# Reading a minibinder's interface with a DUF3783 protein

The surface this binder covers spans several helices and a stretch of β-sheet, mixing hydrophobic patches with charged side chains. It belongs to a DUF3783 domain-containing protein from Bacillota. The structures here are models, so every effect on binding is a prediction rather than a measurement.

Target sequence: MNKVLIYLGTSNLKEKVIEDVFKQIGIEINYIDDDDLENTLEKLLELPRKEGEKGKREPFMFIDGDNVDEIKNLESILRDNNVKIERKAVKTKNNISWTLRALMDEVDEEFEYFQLRDHLYNLIMHPDKEKLKKDPDYLKLMSMAFSLLEDQNVGKDILEIAIKSIENFKN

Starting binder, 72 residues: MTPEEIQAMSPRKRKLYLKWEALLAELGEALMAEVAEALYRWAKSPPHPNVIPEFDDDGNPTYIYKEPKPPR

A model of the two together, with the target as the first chain:
């Protein structure tokens, strides 16, 4: 893992806490902020380090690295130190030419989408056992939920309908 | 599913699969056939290509985006 760009955004994260974490794992960090939104990721990776500054958007992290085990280790250490940055992207040949704004917009969409999938997962992880025993329509909802989670192409609207149907089932 | 297939699943997928296998055994497979088929198909499905890695070693979602995304 070569470098990580950190956008503090609306977070209350302290630079010292972040710096202590990344120093522990030997990874270089640079801060980015709202003044960088129209710059490409390629340019931002080359800029000298500056002080972190709050911004108007959710916190964000850009990872210049491709080793899956290093990325998993980073996630574990961030979680253990209560450094919560839920919007992250990995550098690719394609996205280095995008503006920071464009990449952050795309990641916002993907974060919301995977939050919906995770929500549906948690609903079926904790099914109402009495409804399972007594109502075949509830069983059909569970079957549909598994089919939606299997489908990599399922849209956000369909996921939302499924979630509401399970949550409101004969309450 | 074979023990090998179960061990090949991500920790998060394995947890849900094993929970539902226990539910199906308790409630009777004849009544649960449609759900059992859907569970099995989902359990064998591939990971999402645009989230890497999909889960950490503790089974938490990473939410680390890598384009391109599937059509939706």
């Amino acid at each position: 893992m070569n470098k990580v760009l950190i956008y503090l955004g609306t977070s209350n994260l302290k630079e010292k806490v972040i710096e202590d974490v990344f120093k522990q794992i030997g990874i270089e960090i640079n801060y980015i902020d709202d003044d960088d939104l129209e710059n490409t990721l390629e340019k931002l990776l080359e800029l000298p380090r500056k002080e972190g500054e709050k911004g108007k958007r959710e916190p964000f992290m850009f990872i210049d690295g491709d080793n899956v085990d290093e990325i998993k280790n980073l996630e574990s250490i961030l979680r253990d130190n209560n450094v919560k940055i839920e919007r992250k992207a990995v550098k690719t040949k394609n996205n280095i030419s995008w503006t920071l704004r464009a990449l952050m917009d795309e990641v916002d969409e993907e974060f919301e989408y995977f939050q919906l999938r995770d929500h549906l997962y948690n609903l079926i992880m904790h099914p109402d056992k009495e409804k399972l025993k007594k109502d075949p329509d509830y069983l059909k909802l569970m079957s549909m939920a598994f089919s939606l989670l299997e489908d990599q192409n399922v849209g956000k609207d369909i996921l939302e309908i499924a979630i509401k149907s399970i949550e409101n089932f004969k309450n | 599913m074979t023990p090998e297939e179960i061990q090949a699943m991500s920790p998060r997928k394995r947890k849900l699969y094993l929970k539902w296998e226990a539910l199906l055994a308790e409630l009777g497979e004849a009544l649960m056939a449609e759900v059992a088929e859907a569970l099995y198909r989902w359990a064998k499905s591939p990971p999402h290509p645009n989230v890497i890695p999909e889960f950490d070693d503790d089974g938490n979602p990473t939410y680390i985006y890598k384009e391109p995304k599937p059509p939706r």

Swaps are always in the binder, and each variant is compared with the baseline, the best design so far.

## 1. Position 16

Q: Leu16, in helix 2, nestles against target Tyr121, Ile124, Met125 and Phe146. What does phenylalanine in its place do?

A: The variant is expected to be a much weaker binder. The ring keeps those neighbors, but binder Glu34 and Pro46 lose hydrogen bonds to the target. The added bulk may shift the binder.

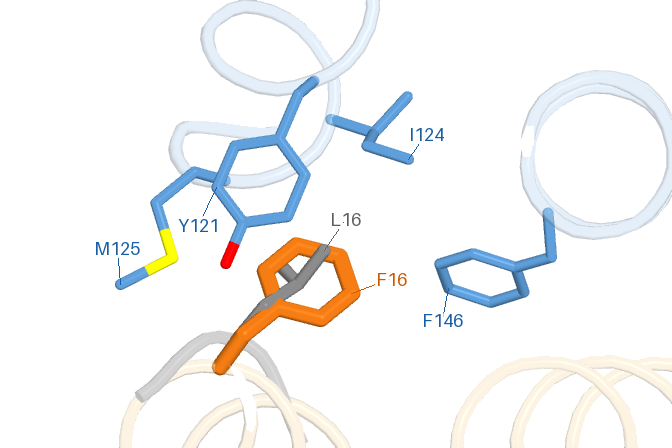
Phenylalanine in place of Leu16 near target Tyr121, Ile124, Met125 and Phe146, with the old side chain gray, the new orange and target residues blue. Only one of the repeated predictions is pictured each time, with dashes for its possible hydrogen bonds; some don't hold up in repeat predictions, and the text doesn't count them.

## 2. Positions 32 and 42

Q: In helix 3, Met32 touches target Leu139, while Trp42 covers target Phe146, Leu149 and Glu150. What about leucine in place of Met32 and glutamate in place of Trp42?

A: A much weaker binder is expected, and the complex cannot be modeled reliably. Glutamate plausibly strips away hydrophobic cover and repels Glu150, though neither swap is isolated.

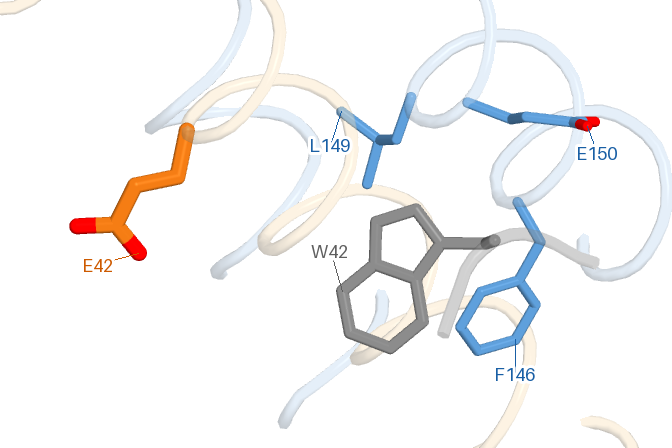
Glutamate in place of Trp42, overlaid on the earlier pose, with target Phe146, Leu149 and Glu150.

## 3. Positions 12 and 48

Q: Arg12, in helix 2, salt-bridges target Asp118 and touches Tyr121; loop residue His48 meets target Phe114 and Gln152. What follows from leucine in place of Arg12 and tyrosine in place of His48?

A: This pair is expected to make a much weaker binder. Tyr48 adds hydrogen bonds to target Arg117 and the Leu149 backbone, but Leu12 cannot pair with Asp118. Losing that polar partner may outweigh the gains.

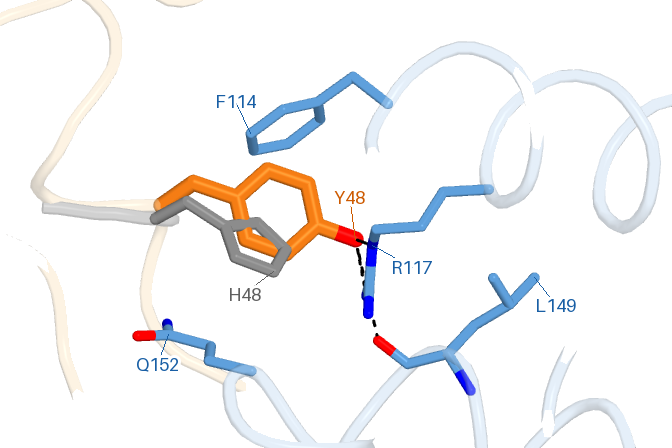
Tyrosine in place of His48, with target Phe114, Arg117, Leu149 and Gln152.

## 4. Position 41

Q: Arg41, in helix 3, forms a salt bridge with target Glu150. How does proline fare in its place?

A: The expectation is a much weaker binder, with no trustworthy bound arrangement. Proline lacks both the charge and a backbone NH, so it probably costs the bridge and distorts the helix.

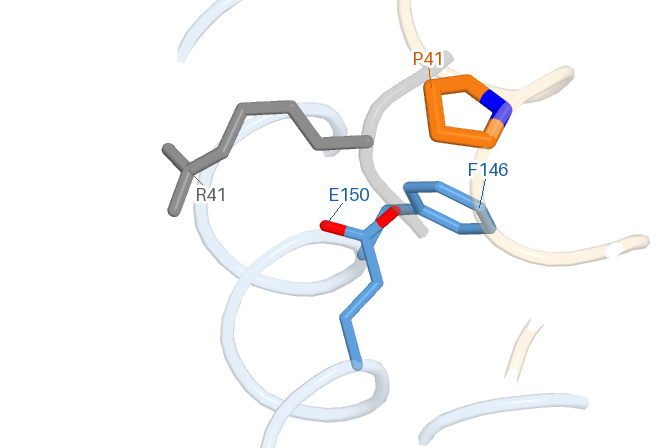
Proline in place of Arg41, with target Phe146 and Glu150.

## 5. Position 55

Q: Phe55, in strand 1, only grazes target Lys72. What happens with tyrosine in its place?

A: The variant is expected to be a stronger binder and becomes the baseline. Tyr55 has no consistent partner on the target, so the contacts leave this gain unexplained.

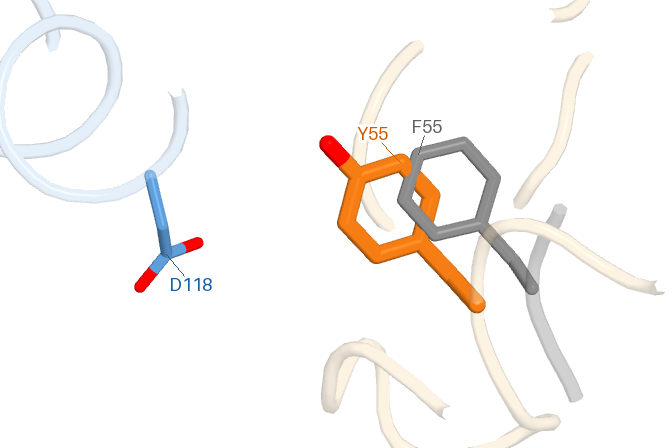
Tyrosine in place of Phe55, with target Asp118.

## 6. Positions 12 and 70

Q: Arg12 now engages target Asp118, Tyr121 and Asn122, and loop residue Pro70 rests against target Gln152. What about glutamine in place of Arg12 and lysine in place of Pro70?

A: Together they are expected to give a weaker binder. Gln12 keeps only Tyr121, and Lys70 finds no lasting contact. Either the missing salt bridge or a looser tail could be responsible.

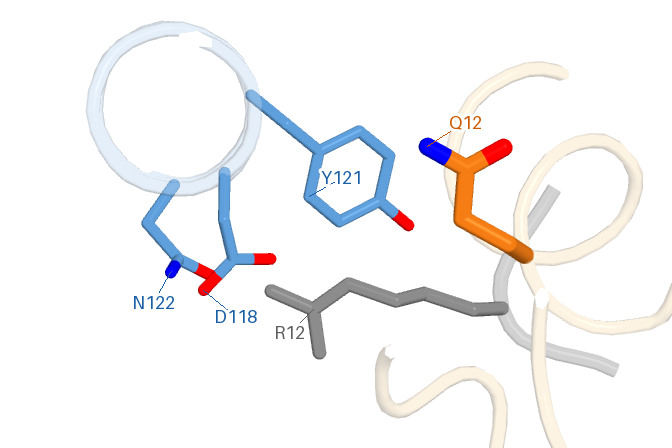
Glutamine in place of Arg12, with target Asp118, Tyr121 and Asn122.

## 7. Positions 19 and 64

Q: Lys19, in helix 2, hydrogen-bonds to the backbone of target Met125; Ile64, in strand 2, touches target Glu75 and Lys88. What comes of histidine in place of Lys19 and tryptophan in place of Ile64?

A: A stronger binder is expected, and both swaps join the baseline. His19 preserves the backbone bond. Trp64 hydrogen-bonds to Glu75 and reaches target Met61, Ile63, Ile71, Leu74, Ala89 and Val90. Filling this hydrophobic pocket probably helps, though the swaps arrive together.

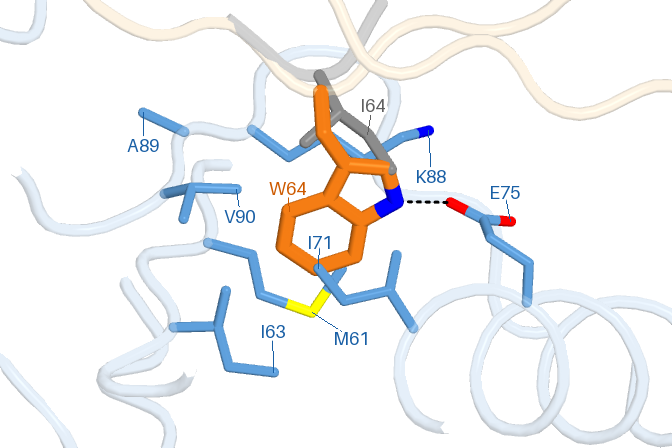
Tryptophan in place of Ile64, with target Met61, Ile63, Ile71, Glu75, Lys88, Ala89 and Val90.

## 8. Position 34

Q: Glu34, in helix 3, lies against target Ser143. What does valine do in its place?

A: This variant is expected to be a weaker binder. Val34 has a backbone hydrogen bond to Ser143, while binder Tyr63 loses its bond to target Asp118. Valine's poorer fit to helices may contribute.

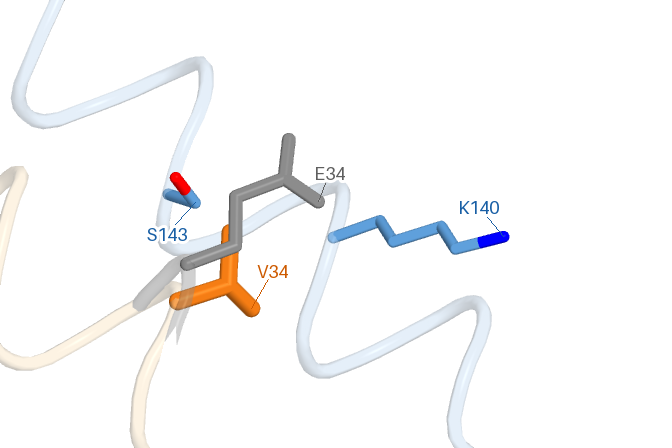
Valine in place of Glu34, with target Lys140 and Ser143.

## 9. Position 64

Q: Trp64 occupies the pocket between target Ile71 and Val90. What about leucine in its place?

A: Leucine is expected to make a weaker binder. It merely brushes target Lys88 and Ala89, and the bond to Glu75 disappears. This lone swap suggests that hydrophobicity is insufficient without tryptophan's reach or its ring NH.

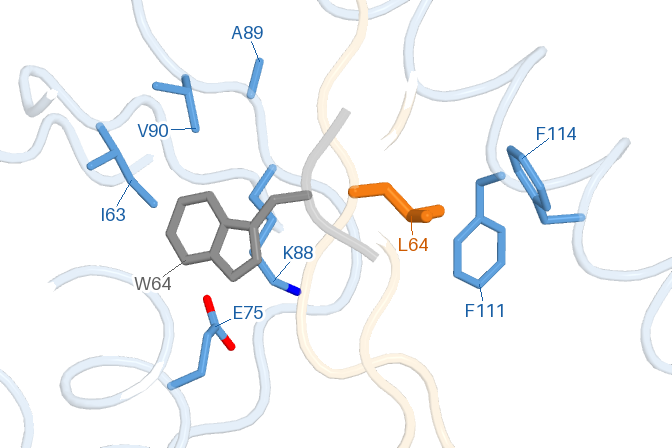
Leucine in place of Trp64, with target Ile63, Glu75, Lys88, Ala89, Val90, Phe111 and Phe114.

## 10. Position 45

Q: Ser45, in the loop after helix 3, touches target Glu150. How does asparagine fare in its place?

A: A much weaker binder is expected. Asn45 adds a hydrogen bond to the Glu150 backbone, while binder Pro70 leaves target Gln152. The contacts scarcely explain so large a drop; the loop may need a small residue.

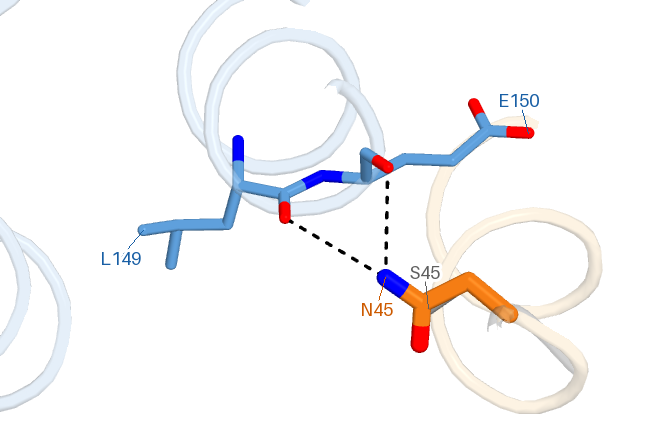
Asparagine in place of Ser45, with target Leu149 and Glu150.

## 11. Positions 19 and 64

Q: His19 bonds to the target Met125 backbone, and Trp64 fills its pocket. What follows from phenylalanine in place of His19 and isoleucine in place of Trp64?

A: The result is expected to be a weaker binder. Phe19 touches target Met125 and Pro127 but cannot make the hydrogen bond, and Ile64 reaches only target Glu75 and Lys88. Both losses may matter.

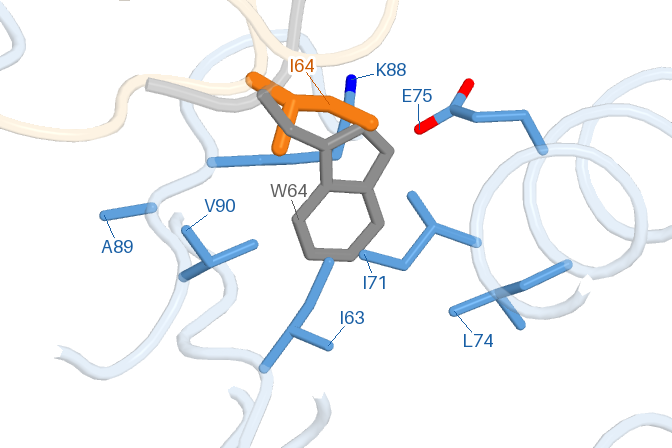
Isoleucine in place of Trp64, with target Ile63, Ile71, Leu74, Glu75, Lys88, Ala89 and Val90.

## 12. Positions 32 and 41

Q: Met32 touches target Leu139, while Arg41 bonds to target Ser147 and Glu150. What about leucine in place of each?

A: The prediction is a much weaker binder. Leu32 retains its contact, but Leu41 hardly reaches Glu150 and loses both polar links. As with proline, the missing salt bridge is a likely cause, although Leu32 may contribute.

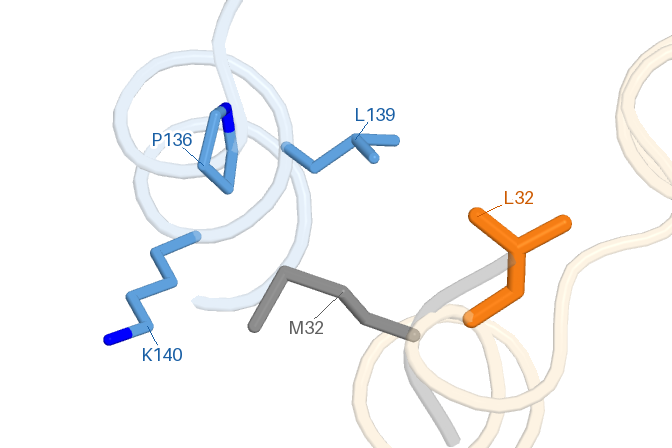
Leucine in place of Met32, with target Pro136, Leu139 and Lys140.

## 13. Positions 19 and 65

Q: His19 bonds to target Met125. Tyr65, in strand 2, pairs its backbone with target Lys88 and Val90 and contacts Val107, Glu110, Phe111 and Phe114. What comes of phenylalanine in place of His19 and isoleucine in place of Tyr65?

A: This combination is expected to be a much weaker binder. Strand pairing survives, but Ile65 misses Phe111, and Phe19 again lacks the hydrogen bond. Reduced aromatic packing may add to that loss.

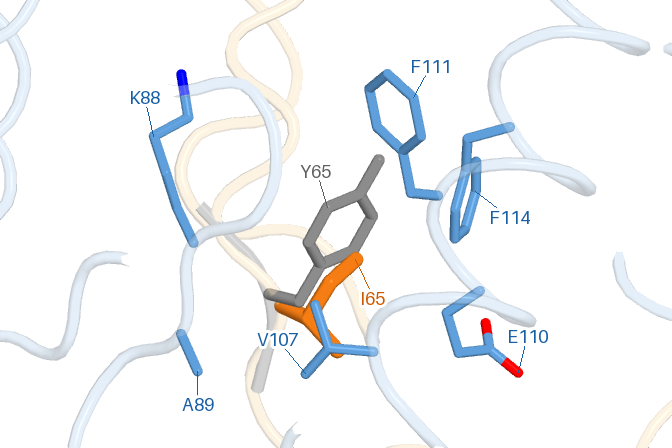
Isoleucine in place of Tyr65, with target Lys88, Ala89, Val107, Glu110, Phe111 and Phe114.

## 14. Positions 12, 22 and 39

Q: Arg12 salt-bridges target Asp118, Ala22 in helix 2 has no regular target partner, and Leu39 in helix 3 touches target Phe146. What about glutamine in place of Arg12, glutamate in place of Ala22 and tyrosine in place of Leu39?

A: The trio is expected to yield a stronger binder and becomes the baseline. Unlike in variant 6, Gln12 hydrogen-bonds to Asp118, so a neutral partner apparently can serve. Glu22 stays uninvolved, and Tyr39 sets a ring against Phe146. No swap can be credited individually.

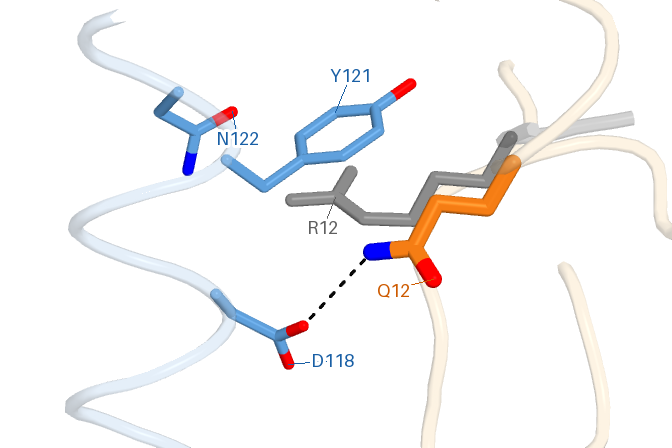
Glutamine in place of Arg12, with target Asp118, Tyr121 and Asn122.

## 15. Position 63

Q: Binder Tyr63, in strand 2, lies against target Phe114 and Asp118, hydrogen-bonding to the latter. What does histidine do in its place?

A: The variant is expected to be a much weaker binder. His63 keeps Phe114 and the hydrogen bond but no longer presses against Asp118, and binder Gln12 loses its own bond there. The smaller ring may unsettle this junction.

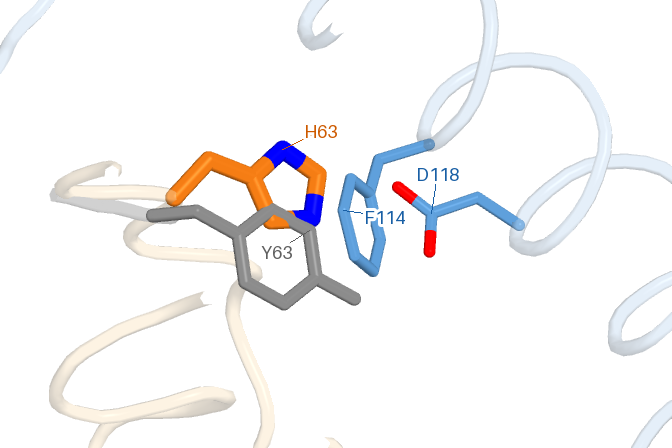
Histidine in place of Tyr63, with target Phe114 and Asp118.

## What this target wants

Variant 14 is the best overall, expected to be a much stronger binder than the start. It carries Gln12, His19, Glu22, Tyr39, Tyr55 and Trp64.

Final binder: MTPEEIQAMSPQKRKLYLHWEELLAELGEALMAEVAEAYYRWAKSPPHPNVIPEYDDDGNPTYWYKEPKPPR

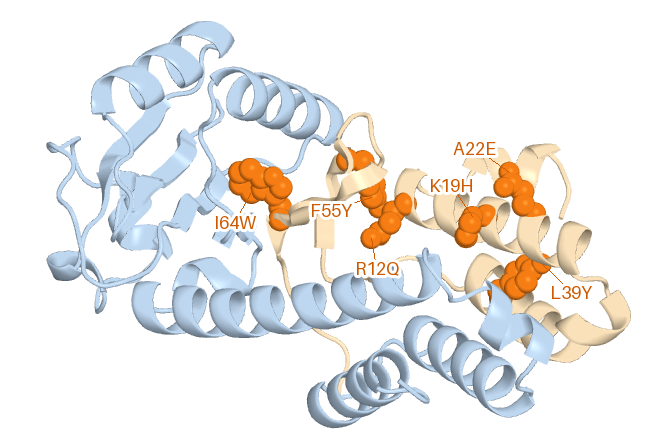
The whole final complex, with the target pale blue, the binder pale orange and side chains that differ from the start as orange spheres.

On strand 2, the predictions favor large aromatics: Trp64 in the pocket beside target Ile71, with Tyr63 and Tyr65 against target Phe114. Around target Phe146, they favor a hydrophobic cluster of binder Leu16, Trp20, Val35, Tyr39 and Trp42, though Trp20 and Val35 go unvaried.

The favored polar partners are Arg41 for target Glu150, a hydrogen-bond donor at binder position 19 for the target Met125 backbone, and another at position 12 for target Asp118. The models also prefer Glu34, Ser45 and Tyr55, for less clear reasons.

They argue against extra bulk at binder positions 16 and 45, smaller side chains at 63 through 65, proline within helix 3, and hydrophobic replacements for those polar partners. A new hydrogen bond alone does not ensure better predicted binding.